Minibinder mutations against an isochorismatase-like protein

Target, an isochorismatase-like domain-containing protein from seed plants (possibly a single domain): MGTENGDKWRKTAVVVIDMQKDFILPGAPMLVRDGEAIVPNVIKTVEVARNRGIPIIWVVREHDPLGRDVELFRRHLYGDGKPKPTSKGCVGAELVDGLLIQEGDYKLVKTRFSAFFNTNLHSYLQGIAVTNLVVIGVQTPNCIRQTVFDAVALDYQRVTVIIDATAAATPDIHIGNR

Starting binder, 74 residues: MRFLAFRGRSPEAIFELIELYERLREEGFSDREILRALRERQEEFEREGKSVVLIFVDIDEFFLSRDEVRVFRR

The two are predicted to dock like this:
Amino acid sequence: MGTENGDKWRKTAVVVIDMQKDFILPGAPMLVRDGEAIVPNVIKTVEVARNRGIPIIWVVREHDPLGRDVELFRRHLYGDGKPKPTSKGCVGAELVDGLLIQEGDYKLVKTRFSAFFNTNLHSYLQGIAVTNLVVIGVQTPNCIRQTVFDAVALDYQRVTVIIDATAAATPDIHIGNR
Amino acid sequence: MRFLAFRGRSPEAIFELIELYERLREEGFSDREILRALRERQEEFEREGKSVVLIFVDIDEFFLSRDEVRVFRR
């Protein structure tokens, strides 16, 4: 047993991925099936993690409304007259109600599937000596998958997924077509 | 074991299992011993009405399960 409760969790962070209105709310342009249903589980997971002194990292997509920073396969969604999901400064890019960034949390913006790709996530985690990740959010086959594979490739000691705090679209409801 | 996946309705129970895993690993227990301890604790949670299932799958198998996660219940 460590000398303090905080010491046993000092190497762990919770990474919350893409819990944004444009992915979660009914009628969202990039709706993830069951995304709204996991919100209570995400809220409770974050609460439990905070009570243990575990840092929370909020990972979000925020894109240029003209589509200058999106994947090539998403560009058709951006520009005048287009849905422009998770545009910077717009309501759709906000976290869903009940998920609040608190003082001491870290907010990370990404423009690709992986939270590590072309972001400061790895250097930030090294700076706070985190080697163990708990990953929740959306979408299991996409952003969660690529983030987990990158974490393994970067030699994180442990990567944990809490399945009931994750969600994915069905094969009939694919990215960019809601 | 570098990849763990949990299913369950109690984040408190899940974090207790994560804590138990990390504690036993630091104390030098084998993977087999750790998995046995986690399963015993999981069974205790089940008797308390807290269904928590640790799923130890290959990271590739976990993500190949096309919207379905294979769950090995007790």
């Amino acid at each position: 047993m460590g000398t303090e409760n905080g010491d046993k969790w000092r190497k762990t962070a919770v990474v919350v991925i893409d819990m944004q209105k444009d992915f979660i709310l009914p009628g969202a342009p990039m709706l993830v099936r069951d995304g709204e249903a996991i919100v209570p589980n995400v809220i409770k997971t974050v609460e439990v993690a905070r009570n243990r002194g575990i840092p929370i990292i909020w990972v979000v997509r925020e894109h240029d409304p003209l589509g200058r920073d999106v994947e090539l396969f998403r560009r058709h969604l951006y520009g005048d007259g287009k849905p422009k999901p998770t545009s910077k400064g717009c309501v759709g890019a906000e976290l869903v109600d009940g998920l609040l960034i608190q003082e001491g949390d870290y907010k990370l913006v990404k423009t690709r599937f992986s939270a590590f790709f072309n972001t400061n996530l790895h250097s930030y985690l090294q700076g706070i000596a985190v080697t163990n990740l708990v990953v929740i959010g959306v979408q299991t086959p996409n952003c969660i998958r690529q983030t987990v594979f990158d974490a393994v490739a970067l030699d994180y000691q442990r990567v944990t997924v809490i399945i009931d705090a994750t969600a994915a679209a069905t094969p009939d409801i694919h990215i960019g077509n809601r | 074991m570098r990849f763990l996946a949990f299913r369950g309705r109690s984040p408190e129970a899940i974090f207790e299992l994560i804590e138990l895993y990390e504690r036993l690993r630091e104390e030098g227990f084998s993977d087999r011993e750790i998995l046995r301890a986690l399963r015993e604790r999981q069974e205790e949670f089940e008797r308390e009405g807290k269904s928590v299932v640790l799923i130890f799958v290959d990271i590739d198998e976990f993500f190949l399960s096309r919207d379905e996660v294979r769950v090995f219940r007790r």

The site centered on the target's strand from Arg158 to Ile163, which paired backbone to backbone with the binder's first strand. On one side, the binder's first helix lay against target Trp9, Thr45, Val48 and their neighbors. On the other, its third helix met a largely nonpolar patch around target Val148 and Phe149. All structures and effects on binding were computed, not measured. Each design was compared with its parent, the best design up to that point.

Glu22Asp, in the binder's first helix, increased predicted affinity. Glu22 had made a hydrogen bond to target Asn132 and a salt bridge with target Arg158, and the shorter aspartate kept only the salt bridge. Elsewhere, binder Phe62 gained packing on target Thr140, and binder Arg25 no longer sat near the like charge of Arg158. That relief may have helped, although other contacts were lost and the cause was unclear. This design became the parent.

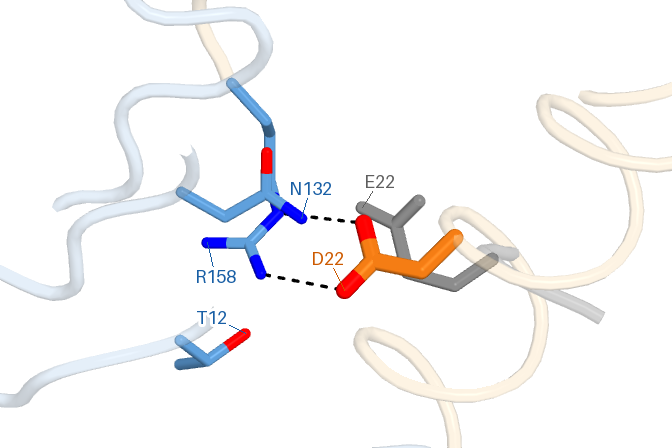
Glu22Asp near target Asn132 and Arg158, with the old side chain gray, the new one orange and target residues blue. Each close-up shows one of several predicted models, with close polar atoms joined by dashes; some don't hold up in repeat predictions, and the text doesn't count them.

With Ala5Asp, Phe63Ile and Leu64Glu, predicted affinity was far lower, and the binder adopted a different pose. In the first strand, Asp5 lost the alanine's packing on target Ile163. In the third helix, Phe63 had covered target Thr140, Ile144, Arg145, Val148 and Phe149, whereas Ile63 ended up by Lys44 and Arg52. The previously free loop position 64 now grazed that arginine. A charge beside Ile163 and the missing ring were both plausible causes.

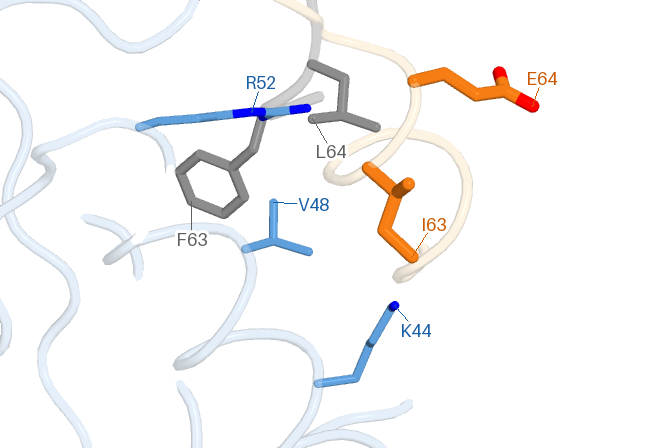
Phe63Ile and Leu64Glu near target Lys44, Val48 and Arg52, with the old binder laid onto the new pose.

Glu19Pro decreased predicted affinity. The glutamate had rested against target Lys8 and Trp9, but proline reached only Trp9, and binder Glu12 came off target Val48. Proline cannot donate a backbone hydrogen bond, so it may have distorted the first helix.

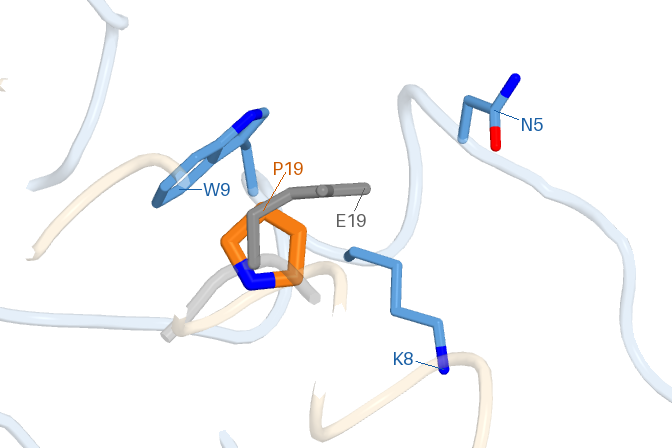
Glu19Pro beside target Lys8 and Trp9.

Combining Arg2Glu, Phe63Glu and Arg73Ile lowered predicted affinity sharply. Binder position 2 kept its backbone hydrogen bond to target Val159, and position 73 had no stable target contact before or after. Glu63, however, lost all of the phenylalanine's packing, and binder Ile59 and Phe62 also lost contacts as the pose shifted. A carboxylate facing a greasy patch was the likeliest explanation, though it was not tested alone.

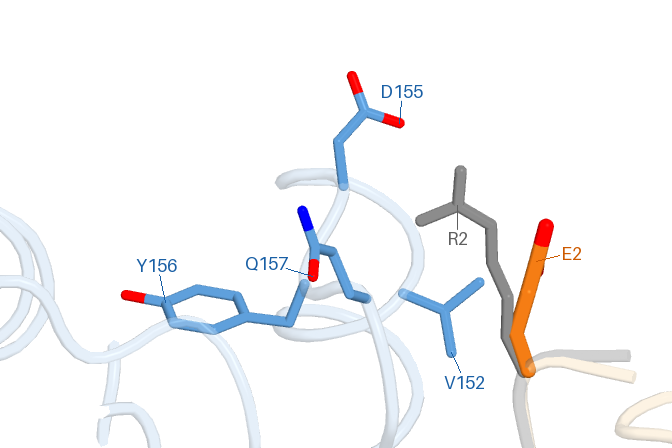
Arg2Glu near target Asp155, Tyr156 and Gln157.

Leu4Glu, in the first strand, gave a much lower predicted affinity. Glutamate preserved the backbone bonds to target Val159 and Val161 and the packing on Arg158, and added a hydrogen bond to Thr160. Yet the pose shifted, and binder Phe15 and Phe62 lost some packing. The new bond probably could not repay the cost of removing a charged group from water.

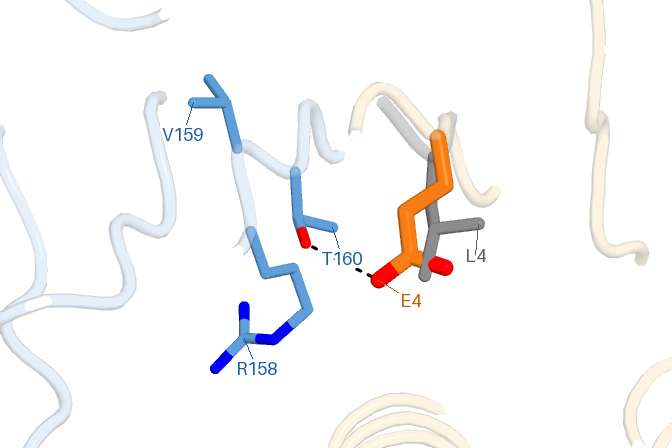
Leu4Glu against target Arg158, Val159 and Thr160.

Arg2Asn left predicted affinity about the same. This loop residue kept its backbone pairing with target Val159 and gained a hydrogen bond to the backbone of target Tyr156. An exposed bond like this may merely replace one to water. The parent was retained.

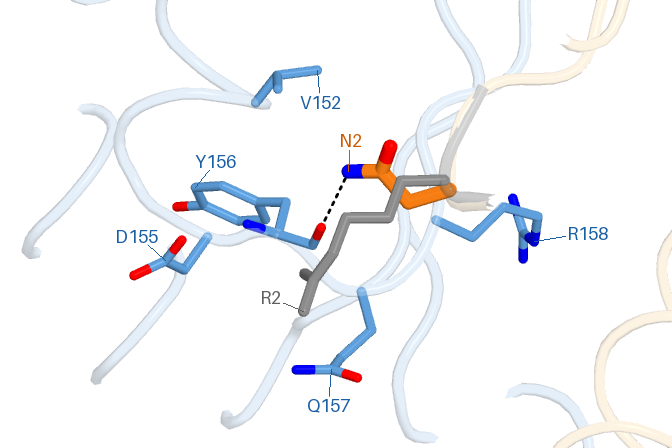
Arg2Asn near target Tyr156 and Gln157.

Predicted affinity was higher when Arg2Asn came with Pro11Val and Ile18Met. Asn2 again bonded to the backbone of target Tyr156. In the first helix, Val11 touched target Lys44, Thr45 and Val48, as proline had. The long, flexible Met18 kept the isoleucine's contacts with target Trp9 and Thr160 and also reached Val134 and Arg158. Binder Asp22 gained a hydrogen bond to target Asn132, and binder Ile59 reached target Val152. Fuller packing by methionine was an attractive explanation, but its effect was not separated from that of valine. All three mutations were carried into the new parent.

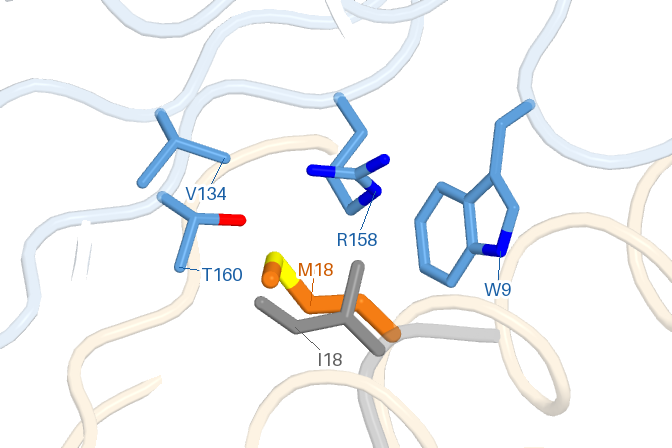
Ile18Met among target Trp9, Val134, Arg158 and Thr160.

Phe63Tyr made little difference to predicted affinity. The ring still lay on target Thr140, Arg145 and Phe149, trading contacts with Ile144 and Val148 for hydrogen bonds to the backbone of Thr140 and Arg145. The exchange appeared roughly even, and phenylalanine stayed.

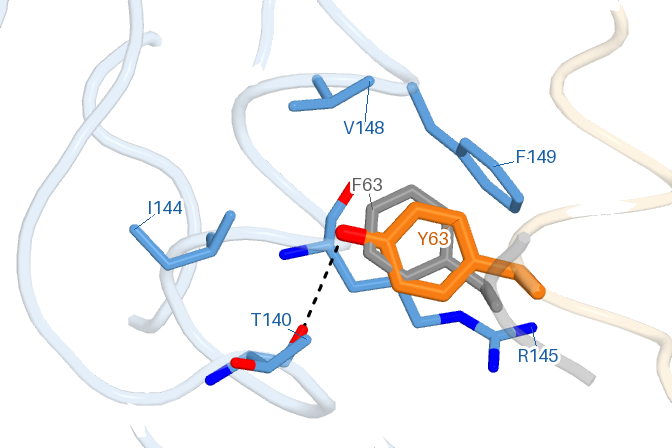
Phe63Tyr beside target Thr140, Arg145 and Phe149.

Predicted affinity also held steady with Gln42Ala, Ile59Pro and Asp60Glu. Binder position 42, in the second helix, stayed clear of the target. In the third helix, Pro59 kept target Phe149 but gave up Val148 and Val152, while Glu60 settled onto Phe149, which aspartate had only brushed. Gains and losses may have cancelled, and the parent stood.

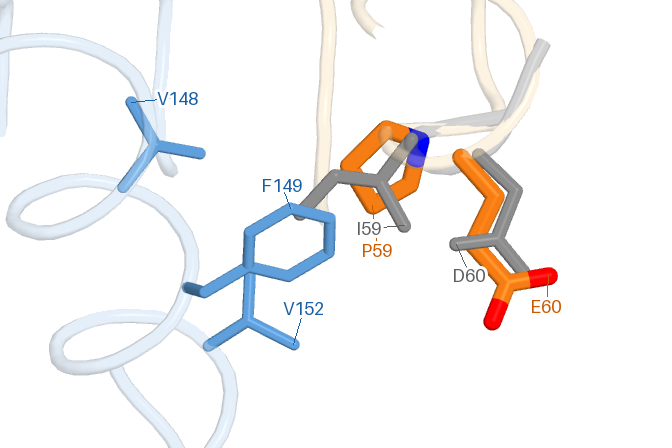
Ile59Pro and Asp60Glu near target Val148, Phe149 and Val152.

For Glu12Asp, predicted affinity was essentially unchanged. The shorter acid in the first helix still touched target Val48 and switched its salt bridge from target Lys44 to Arg52. Either basic partner seemed to serve, and Glu12 remained.

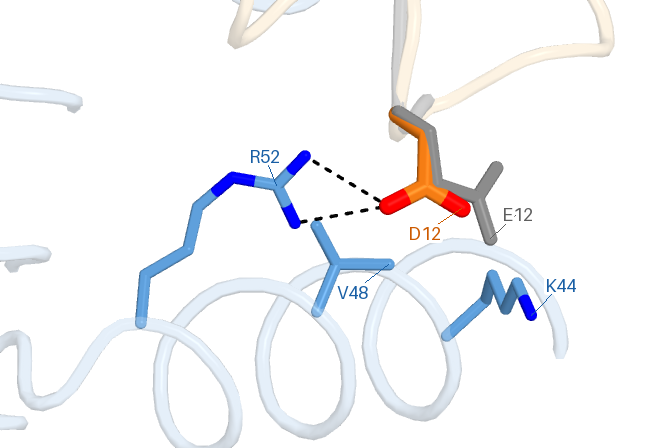
Glu12Asp between target Lys44, Val48 and Arg52.

Arg7Lys, Tyr21His and Glu26Gln together produced a predicted affinity similar to the parent's and were not kept. Binder Lys7 lay on target Ile163 as arginine had, and His21 replaced tyrosine against target Arg158. Gln26 lost only glancing contacts with target Arg10 and Lys11, so the packing was largely conserved.

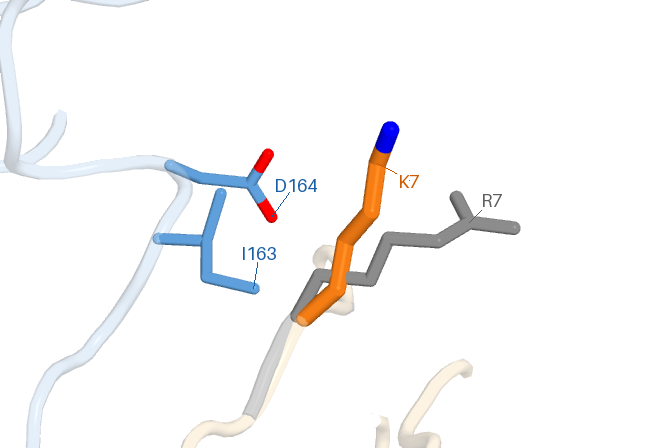
Arg7Lys beside target Ile163 and Asp164.

A large decrease in predicted affinity followed Asn2Asp, Phe15Ile and Asp60Leu. Phe15, in the first helix, had filled a pocket lined by target Trp9, Thr45, Val48, Ala49, Arg52 and Ile54. Isoleucine reached only Trp9 and Val48, and the pose shifted. Binder Asp2 swapped its bond to target Tyr156 for backbone pairing with Gln157, and Leu60 leaned on target Phe149. The underfilled pocket was the leading suspect among the three changes.

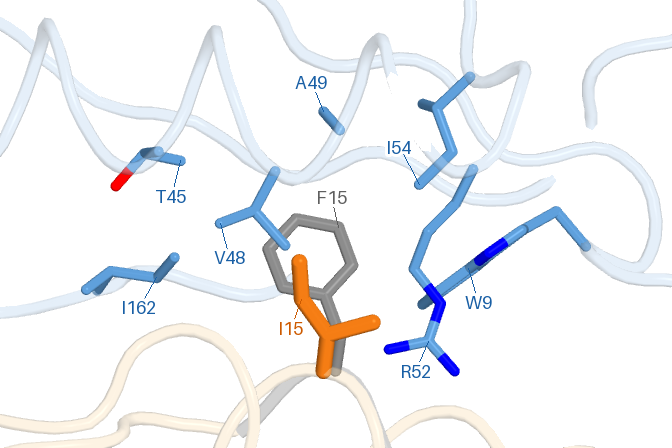
Phe15Ile among target Trp9, Thr45, Val48, Ala49, Arg52 and Ile54.

Tyr21Phe barely altered predicted affinity and was not adopted. Both rings packed on target Arg158, suggesting that the hydroxyl contributed little.

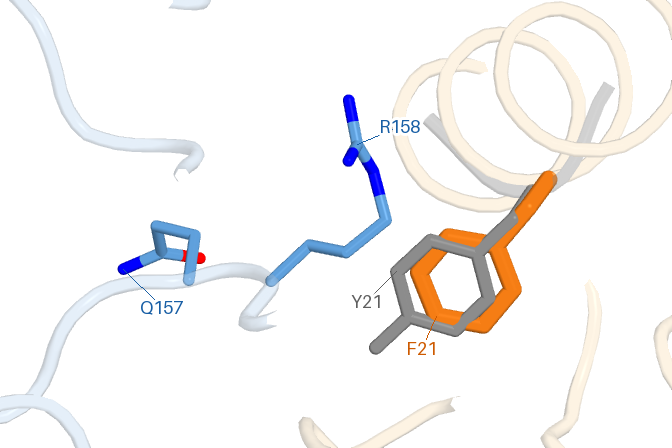
Tyr21Phe beside target Gln157 and Arg158.

The design with Leu4Arg, Phe15Tyr and Glu26Asp had a far lower predicted affinity and docked differently. Binder Arg4 lost the strand pairing, Tyr15 left the pocket for target Phe149, and Asp26 moved from the target's Arg10 and Lys11 to Pro171. Arginine might have been repelled by target Arg158, or the tyrosine hydroxyl might not have fit the pocket. The new pose did not distinguish these possibilities.

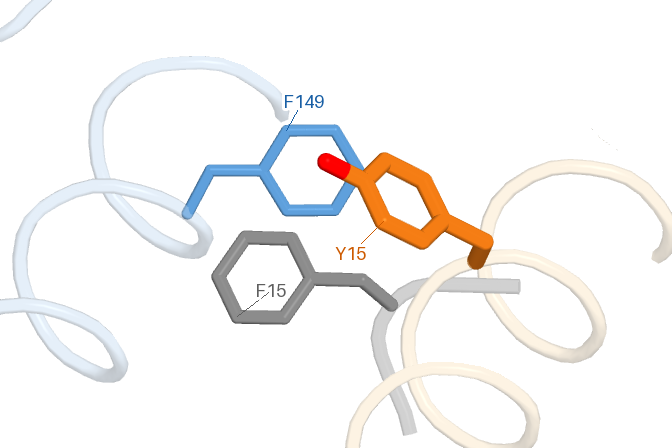
Phe15Tyr near target Phe149, with the old binder laid onto the new pose.

Ala5Tyr decreased predicted affinity greatly. Tyrosine kept the alanine's contact with target Ile163 and added Val161, while binder Phe72 gained target Arg145. These contacts did not explain the drop. The large ring may have crowded the space beside the paired strands.

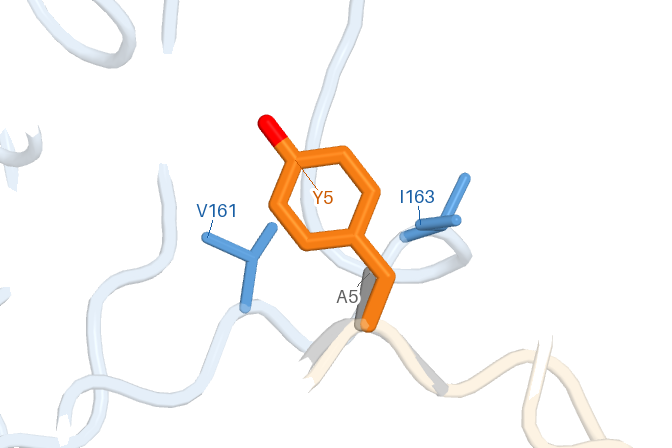
Ala5Tyr against target Val161 and Ile163.

Phe3Tyr, Asp22Tyr and Ile59Thr made predicted affinity much lower and shifted the pose. Phe3, in the first strand, had packed on target Val148 and Val161, but tyrosine moved to Val152 and Val159. Binder Tyr22 spread over target Trp9, Thr12, Asn132 and Arg158 at the cost of the aspartate's salt bridge and hydrogen bond. The smaller, polar Thr59 lost its hold on the Phe149 patch. Any of these could have contributed.

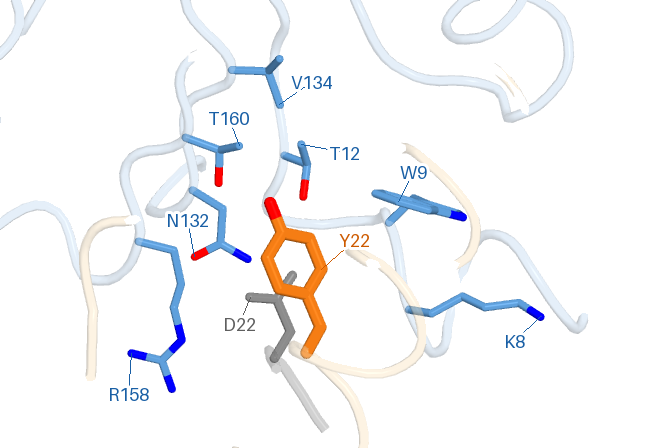
Asp22Tyr among target Trp9, Thr12, Asn132 and Arg158.

Predicted affinity decreased steeply with Asn2Arg, Phe3Tyr and Phe63Tyr. Binder Arg2 traded the bond to target Tyr156 for packing on Gln157. Tyr3 left target Val148 and Val161 and only skimmed Val159, and Tyr63 came away from the target as the pose shifted. The exchanges at positions 2 and 63 had each been neutral alone, which pointed to the hydroxyl at position 3 being poorly suited to the target's valines, although a combined effect remained possible.

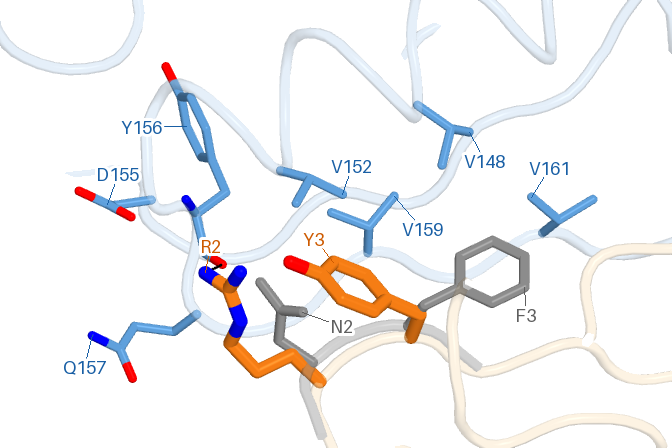
Asn2Arg and Phe3Tyr near target Val148, Tyr156, Gln157, Val159 and Val161.

Leu4Phe, Met18Leu and Val71Leu gave a lower predicted affinity. Binder Phe4 kept the strand pairing and the contact with target Arg158. Leu18 held target Trp9, Arg158 and Thr160 but fell short of Val134, and position 71, in the fourth helix, lost a faint contact with target Ile173. Shorter reach at 18 or extra bulk at 4 could have been responsible.

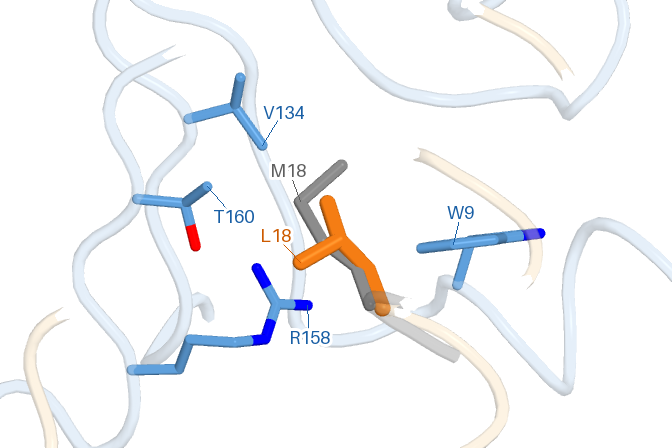
Met18Leu among target Trp9, Val134, Arg158 and Thr160.

The best design overall carried Arg2Asn, Pro11Val, Ile18Met and Glu22Asp. It had a confidently modelled interface and a higher predicted affinity than the starting binder.

Its sequence: MNFLAFRGRSVEAIFELMELYDRLREEGFSDREILRALRERQEEFEREGKSVVLIFVDIDEFFLSRDEVRVFRR

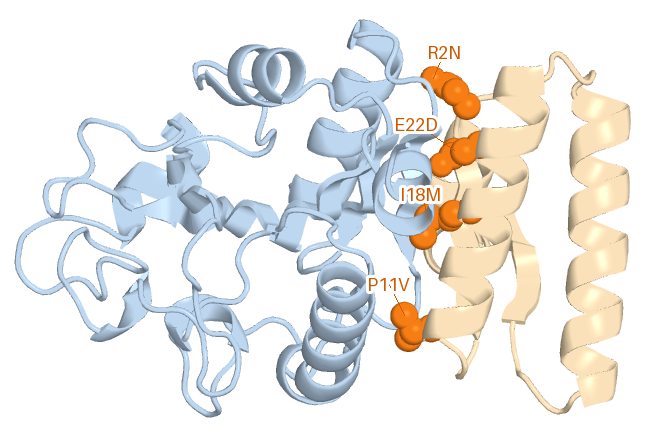
The final complex, with the target pale blue, the binder pale orange and side chains that differ from the start as orange spheres.

For this target, the predictions favored a binder strand paired with target Val159, Val161 and Ile163 and flanked by nonpolar packing. Along that strand they favored phenylalanine at 3, leucine at 4 and a small alanine at 5. The first helix did best with Phe15 in the pocket by target Trp9 and Val48, Met18 reaching target Val134 (introduced together with Val11), and a short acid at 22 beside target Arg158. Binder position 63 suited an aromatic ring, either phenylalanine or tyrosine, over the target's Phe149 patch. Positions 2, 7, 12 and 21 tolerated modest substitutions.

The predictions argued against an acid at binder position 4, a bulky ring at 5 and proline at 19. On the weaker evidence of combined mutations, they also disfavored tyrosine at 3, a charge at 5, replacing Phe15 and losing the ring at 63. Added hydrogen bonds did not by themselves raise predicted affinity.